Mutating a nanobody against a phosphohexomutase domain

Our target is an alpha-D-phosphohexomutase C-terminal domain-containing protein from a Candidatus Aminicenantes bacterium: MVAVAFVLDLLSCRQERLSDVVQRFPPLVFKKIKVPILPEKMYRLMSRLEKELAAKNPDVTDGLTITQPKLWFNIRPSSTEFILRIFIEGEEEQAVEQVSRELEELISQ

Our starting binder is a nanobody of 115 residues: QVQLVESGGALVQPGGSLRLSCAASGFTLSYYTLRWYRQAPGKEREWVAGMKYLIGAISYEDSVKGRFTISRDDARNTVYLQMNSLKPEDTAVYYCNVEGSRDYWGQGTQVTVSS

Here is the predicted structure of the unmutated complex.
């Protein structure tokens, strides 16, 4: 959301097309993951993840958000769908894939 | 392109120490599961040590526990293997490995432990 709004503001101020702006910035890789989780386990899982990821200094205002150089991810419960939603964005496709694999492994423990 | 280059292999006497380095280019090492493997002449490549990204879990093959230490320097985009109390059975080509959609391997560095 914030990244999209920033790009739109840039295009508006400079009278540029989105395709022109994208060519000037490194391509970003996005991955969205849904992990089925029983509703009765949701709180325990989020609490465990917060403890285990504490060294990464998570921002807990909207689930768990960890921001690192060149990569960030967010883990958020959806009580209406009985899932964890995971968003990962980064500059390197392989890094995004590797972090997603480790997150899924960590969640399935 | 993605490249891993191991260095630091040498001939040492039993009981000696070496520090292996694995420098990465073309990607950011810190977000990956990092591994060291070794292959002795005529043997299968075997896992030695590993380090995960998220929780920082470190693990070692039983025969090297307490003697070898894996570490990383994110600023230098490099992983290390500190090898102490070296034994002749540690003689091998040592490879670093980065787990991805396809595993990436360096060319290896020769460690020889001999009197």
């Amino acid at each position: 959301m914030v990244a999209v709004a920033f790009v739109l503001d840039l295009l508006s101020c400079r009278q540029e097309r989105l395709s022109d702006v994208v060519q000037r910035f490194p391509p970003l890789v996005f991955k969205k993951i849904k992990v089925p989780i029983l509703p009765e386990k949701m709180y325990r899982l989020m609490s465990r993840l917060e403890k285990e990821l504490a060294a990464k200094n998570p921002d807990v205002t909207d689930g768990l958000t960890i921001t690192q150089p060149k990569l960030w991810f967010n883990i958020r419960p959806s009580s209406t769908e009985f899932i964890l939603r995971i968003f990962i964005e980064g500059e390197e496709e392989q890094a995004v894939e590797q972090v997603s694999r480790e997150l899924e492994e960590l969640i399935s423990q | 392109q993605v490249q891993l280059v191991e260095s630091g292999g040498a001939l040492v006497q039993p009981g000696g120490s070496l520090r292996l380095s694995c420098a990465a280019s073309g990607f950011t090492l810190s977000y990956y599961t990092l591994r060291w493997y070794r292959q002795a002449p005529g043997k299968e490549r075997e896992w030695v040590a590993g380090m995960k990204y998220l929780i920082g879990a470190i693990s070692y093959e039983d025969s090297v526990k307490g003697r070898f230490t894996i570490s990383r320097d994110d600023a230098r985009n490099t992983v290390y293997l500190q090898m102490n109390s070296l034994k002749p059975e540690d003689t091998a080509v040592y490879y670093c490995n980065v787990e991805g959609s396809r595993d990436y391997w360096g060319q290896g560095t020769q460690v020889t432990v001999s009197s």

The site is largely helical. On the target, L53, L71, F73, V99, L103 and L106 offer hydrophobic surface, while K56, K70, E92, Q94, Q98, E102 and E105 are among the polar groups. Numbering runs sequentially along each chain, with no antibody scheme. All structures and binding outcomes here are computed predictions, not laboratory measurements. Each trial mutates the best design so far, which we call the parent.

1. We begin with Y32->F/L54->F/S101->Y. In CDR1, Y32 hydrogen-bonds to target E92 and the A95 backbone. In CDR2, L54 nestles among target L53, F73, E102 and L103, and in CDR3, S101 grazes target Q94. Computed binding goes down, and the model cannot place the binder reliably. A lost hydroxyl or crowding by the new rings could be responsible.

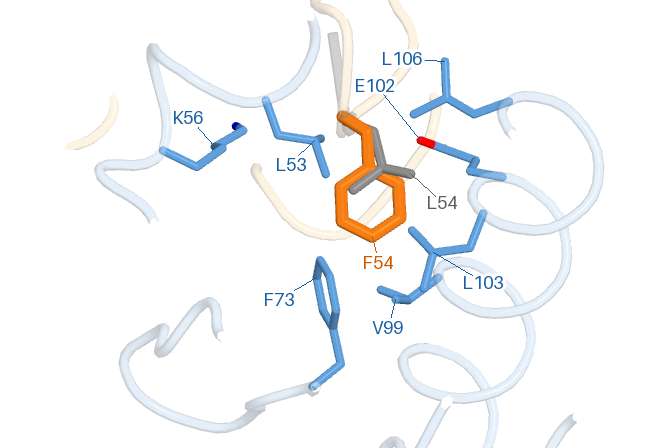
Binder L54->F beside target L53, F73 and L103, with the old side chain gray, the new one orange and target residues blue. The close-ups each come from a single predicted structure, whose polar contacts are dashed; the description keeps to bonds found in a majority of the models.

2. Now take L54->Q alone, replacing the leucine that lies against target L53, F73 and L103. The mutation is predicted to be deleterious. No dependable pose emerges, but a polar amide is probably a poor partner for this hydrophobic patch.

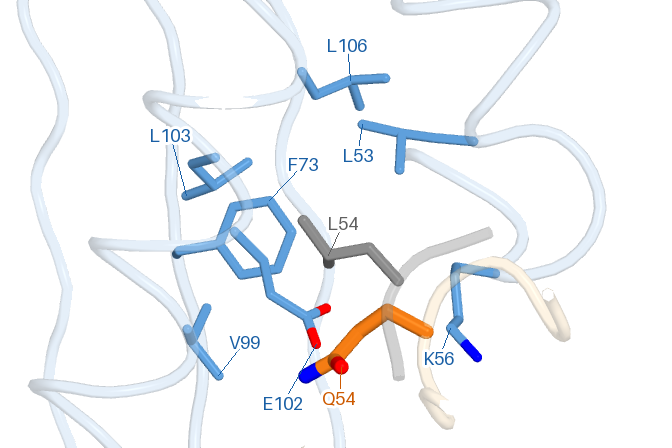
Binder L54->Q, overlaid on the parent's pose, near target L53, F73 and L103.

3. Y31->D changes a CDR1 tyrosine that rests on target Q68, L71 and A95 and hydrogen-bonds to the P69 backbone. By the model, this variant is less likely to bind. Its placement is uncertain; presumably a short, charged side chain cannot cover the surface that the ring does.

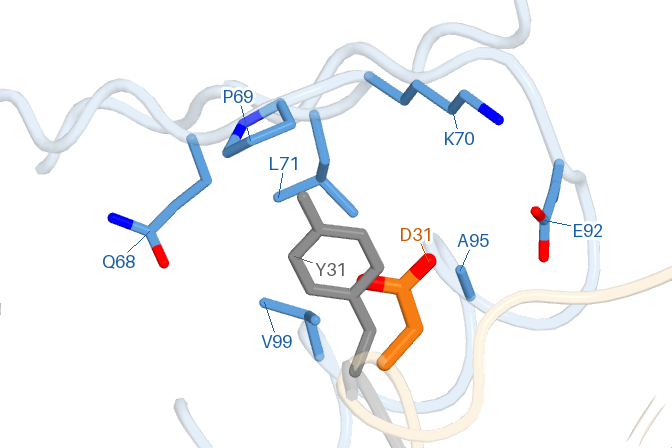
Binder Y31->D, overlaid on the parent's pose, near target Q68, P69, L71 and A95.

4. G100->Q adds a side chain in CDR3, where glycine only brushes target Q94, Q98 and R101. The change is predicted to be neutral, and the parent stays. The glutamine does lie against target Q94, but the cost of ordering a long, flexible side chain may cancel any gain.

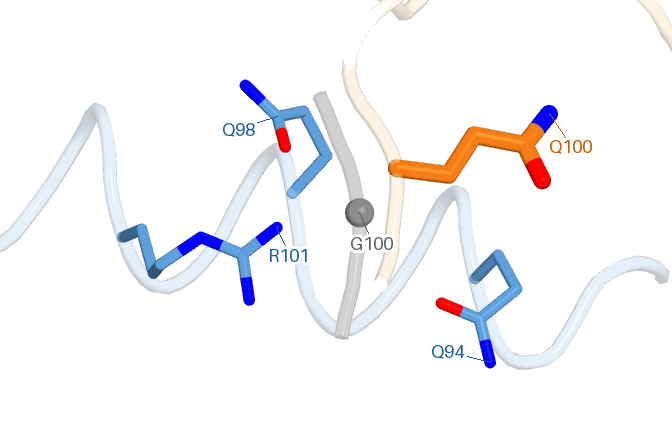
Binder G100->Q with target Q94, Q98 and R101.

5. G100->A replaces the same lightly contacting glycine. Computed binding goes up, and this design becomes the parent. Alanine meets target Q94, and the neighbouring binder residue S101 now presses on Q94 too, hydrogen-bonding through its backbone and side chain. Since glutamine also reaches Q94, the benefit may come from a small methyl group steadying the loop and positioning its neighbour.

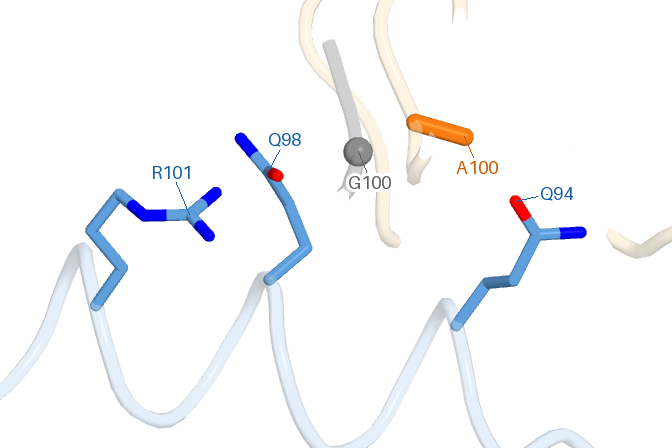
Binder G100->A with target Q94, Q98 and R101.

6. Next is T33->Y/K52->L/A100->G. In the parent, T33 skims target Q98 and E102, K52 forms a salt bridge with target E105, and A100 sits against target Q94. Computed binding falls sharply, leaving no trustworthy pose. A bulky ring, a lost charge and a looser loop are all plausible causes, and this trial cannot separate them.

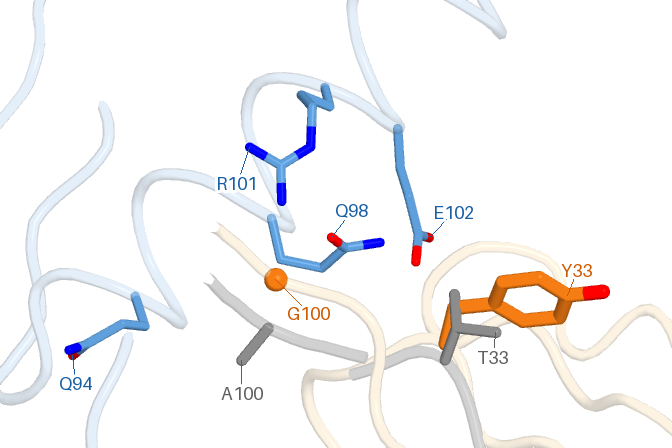
Binder A100->G and T33->Y with target Q94, Q98, R101 and E102.

7. Consider Y32->I/Y53->K/L54->M. Y32 bonds to target E92 and lies along Q94, A95 and Q98; Y53 leans on target K56 and V99; L54 occupies the hydrophobic patch. Together the mutations are predicted to diminish binding. The binder shifts to a different pose, with I32 lacking any lasting contact, K53 just reaching target E102, and M54 lying on target A95, Q98, V99 and E102. The original side chains may jointly set the binder's orientation.

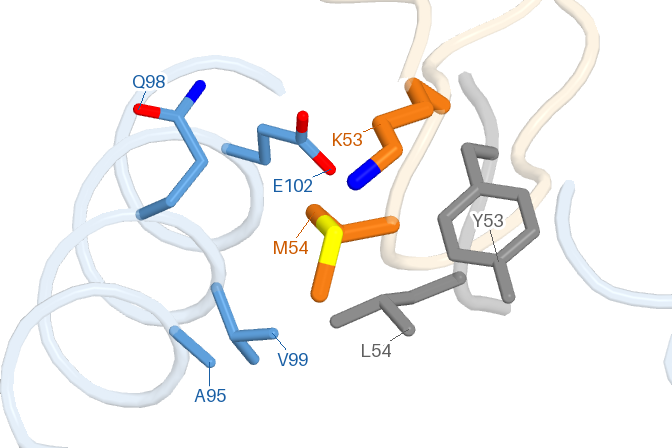
Binder L54->M and Y53->K, with the parent overlaid on the new pose, near target A95, Q98, V99 and E102.

8. Y32->T alters only the tyrosine that spans target E92, Q94, A95 and Q98. The model rates this design less likely to bind and finds no firm placement for it. Threonine keeps a hydroxyl, but is probably too short to reach E92 or replace the ring's packing.

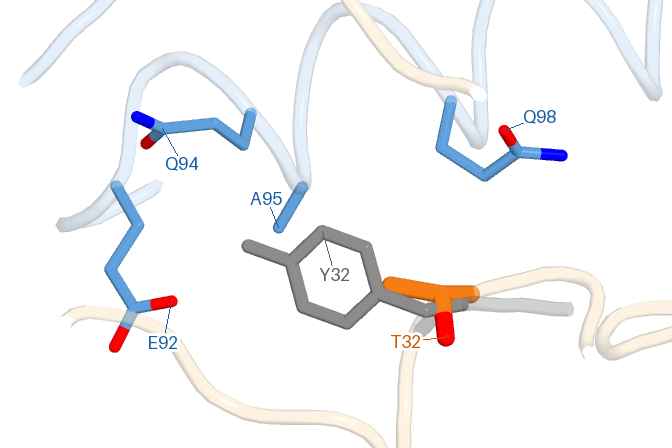
Binder Y32->T with target E92, Q94, A95 and Q98.

9. I55->T changes a CDR2 isoleucine that rests against target E52 and L106. It is predicted to boost binding greatly, and we carry it forward. Threonine itself only brushes target E52, A55 and L106. Elsewhere, binder Y31 gains contact with target K70, while binder T33 and Y53 hydrogen-bond to target E102 and Q68, respectively. Binder R72 no longer sits near the like-charged target K56. The salt bridge from binder K52 to target E105 is lost, as is the backbone bond from Y53 to target E102. A smaller, more polar residue beside the acidic E52 may let the whole interface settle differently.

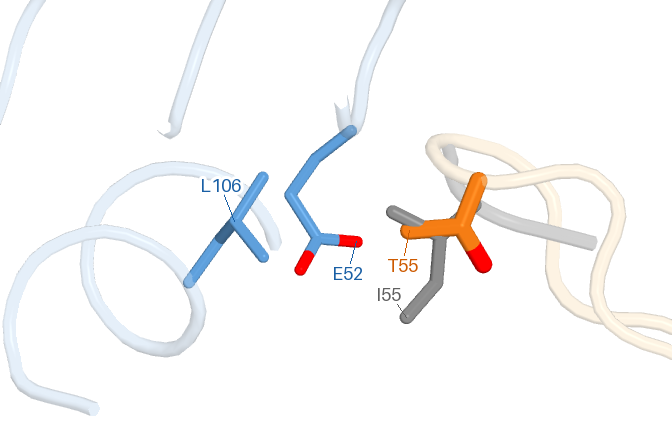
Binder I55->T with target E52 and L106.

10. I58->T makes the same substitution at a CDR2 position with no persistent target contact. Computed binding drops steeply. T58 also stays clear of the target. Binder K52 regains target E105, binder Y53 trades target F73 for E102, and binder E99 loses its packing on target Q98. These shifts do not readily explain so large a drop; perhaps isoleucine supports the loop from within the nanobody.

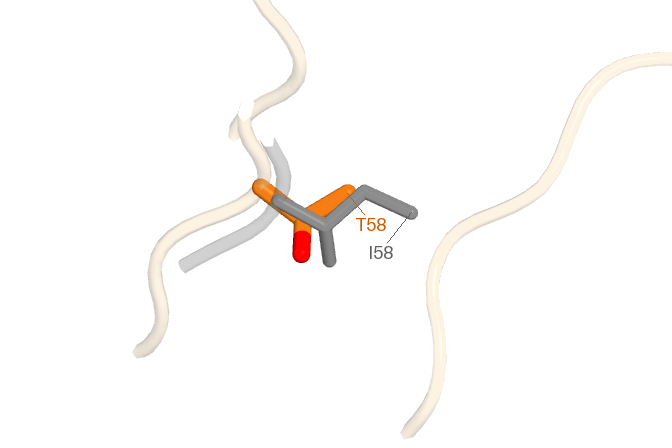
Binder I58->T, with no target residue near enough to draw.

11. Y31->H replaces a ring that now covers target Q68, K70, L71 and A95 and bonds to the K70 backbone. The prediction is that this is deleterious. Histidine keeps contact with target L71 and bonds to the P69 backbone, but loses the other packing. As with aspartate, the missing ingredient seems to be tyrosine's size and reach.

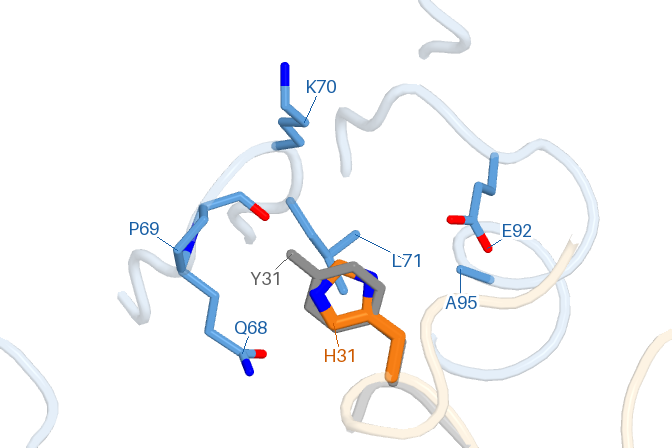
Binder Y31->H with target Q68, P69, K70, L71 and A95.

12. L54->Q comes up again, in a parent whose leucine touches target L106 as well as L53, F73, E102 and L103. The variant is far less likely to bind, by the model, and has no reliable pose. Seeing a loss in both backgrounds strengthens the inference that this patch needs a nonpolar partner.

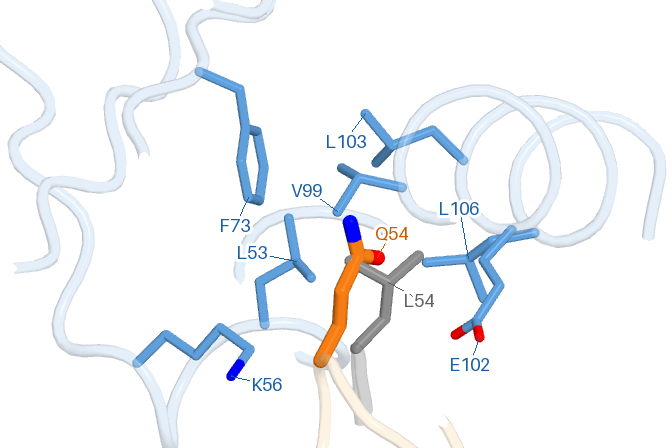
Binder L54->Q, overlaid on the parent's pose, near target L53, F73, L103 and L106.

13. Now for T28->D/S101->L/R102->G. T28 hydrogen-bonds to target E92, S101 does so to target Q94, and R102 has no regular partner on the target. The combination is predicted to be beneficial and becomes the parent. D28 forms a salt bridge with target K70, L101 lies against target Q94, and G102 remains unengaged. The backbones of binder Y31 and T33 now bond to target Q98, and the K52 salt bridge returns, although Y31 loses packing on target A95, and Y53 on target Q68 and F73. The new charge pair is an appealing explanation, but no single mutation can take the credit.

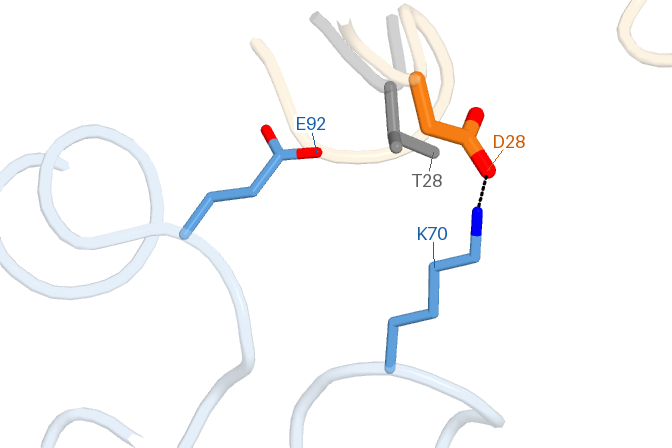
Binder T28->D with target K70 and E92.

14. D28->S/Y31->I/Y53->K changes the aspartate paired with target K70, the tyrosine on target Q68, K70 and L71, and the tyrosine on target K56 and V99. Computed binding goes down a long way, and the model settles on no clear pose. Removing a salt bridge and both rings probably strips away too much, and the new lysine may also be repelled by target K56.

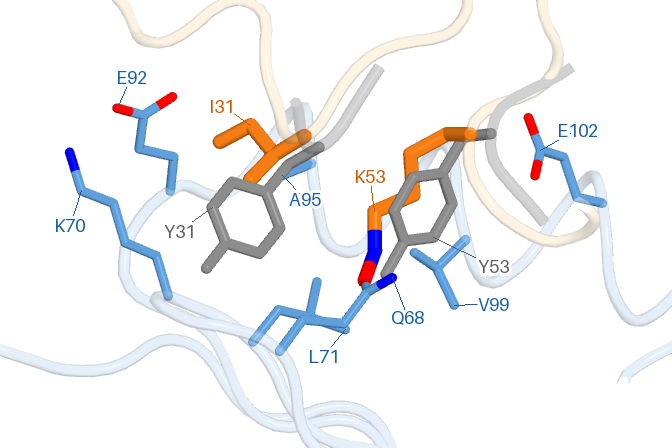
Binder Y53->K and Y31->I with target Q68, K70, L71 and V99.

15. In Y53->L/A57->S/A100->G, the outgoing Y53 lies on target K56 and V99 and bonds to Q68. A57 makes no stable contact, and A100 now rests on target Q98. This set is predicted to diminish binding severely. Binder L53 instead meets target Q98 and bonds through its backbone to E102, S57 stays free, and G100 makes only glancing contact. Despite some new contacts elsewhere, the backbone bonds from binder Y31 and T33 to target Q98 disappear. Losing the ring, the methyl group or both may unseat the loops.

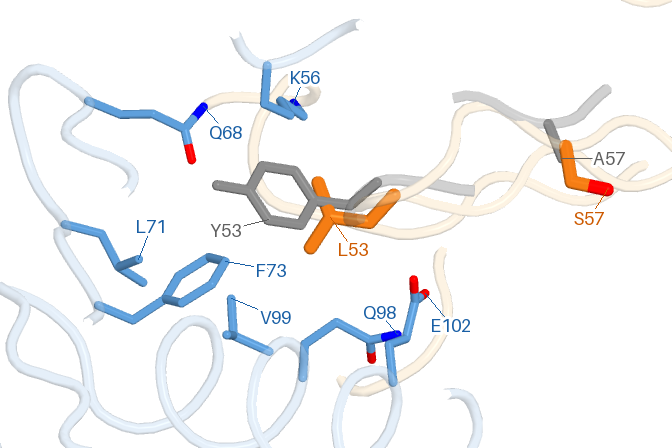
Binder Y53->L and A57->S with target K56, Q68, Q98, V99 and E102.

16. D28->T/T55->I/A100->G restores starting residues at positions that touch target K70, L106 and Q98, respectively. The result is predicted to be strongly deleterious. T28 bonds to target E92 again, I55 lies on target E52 and L106, and G100 scarcely reaches the target. The K70 salt bridge goes, along with the CDR1 backbone bonds to target Q98. This agrees with the single mutations at 55 and 100, but leaves the share of position 28 unresolved.

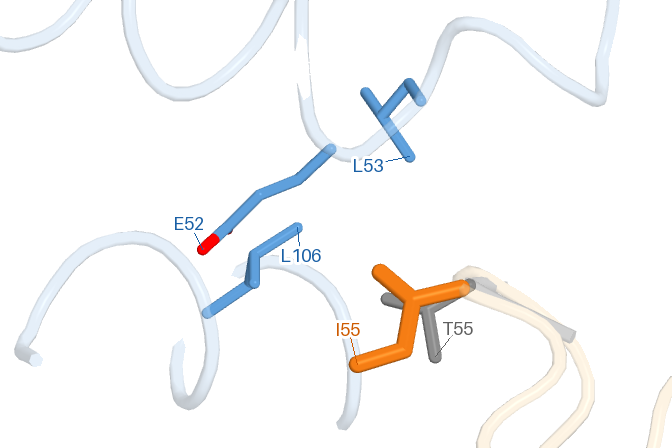
Binder T55->I with target E52, L53 and L106.

The best design is therefore that of trial 13. It carries T28->D/I55->T/G100->A/S101->L/R102->G, its interface is modelled with confidence, and its computed binding is far above that of the start.

Here is its sequence: QVQLVESGGALVQPGGSLRLSCAASGFDLSYYTLRWYRQAPGKEREWVAGMKYLTGAISYEDSVKGRFTISRDDARNTVYLQMNSLKPEDTAVYYCNVEALGDYWGQGTQVTVSS

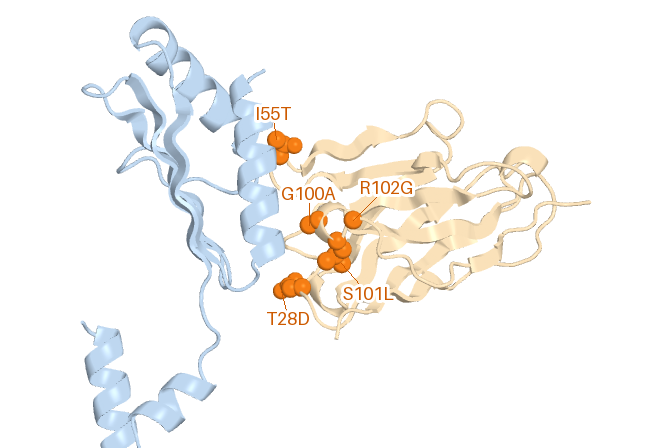
The final complex, with the target pale blue, the binder pale orange and side chains that differ from the start as orange spheres.

So what does this target want? In CDR2, the predictions favor leucine at 54 against target L53, F73 and L103, and threonine over isoleucine at 55. They also favor keeping isoleucine at 58, although it makes no steady contact. In CDR1, they favor tyrosines at 31 and 32, which combine broad packing with hydrogen bonds. Binder Y53 appears to play a similar role, though it is never mutated alone. In CDR3, alanine at 100 does better than glycine or glutamine. Aspartate at 28 facing target K70, leucine at 101 and glycine at 102 are supported only as a group. The predictions argue against a polar side chain at binder position 54, smaller replacements for the CDR1 tyrosines at 31 and 32, threonine at 58, and a return to glycine at 100.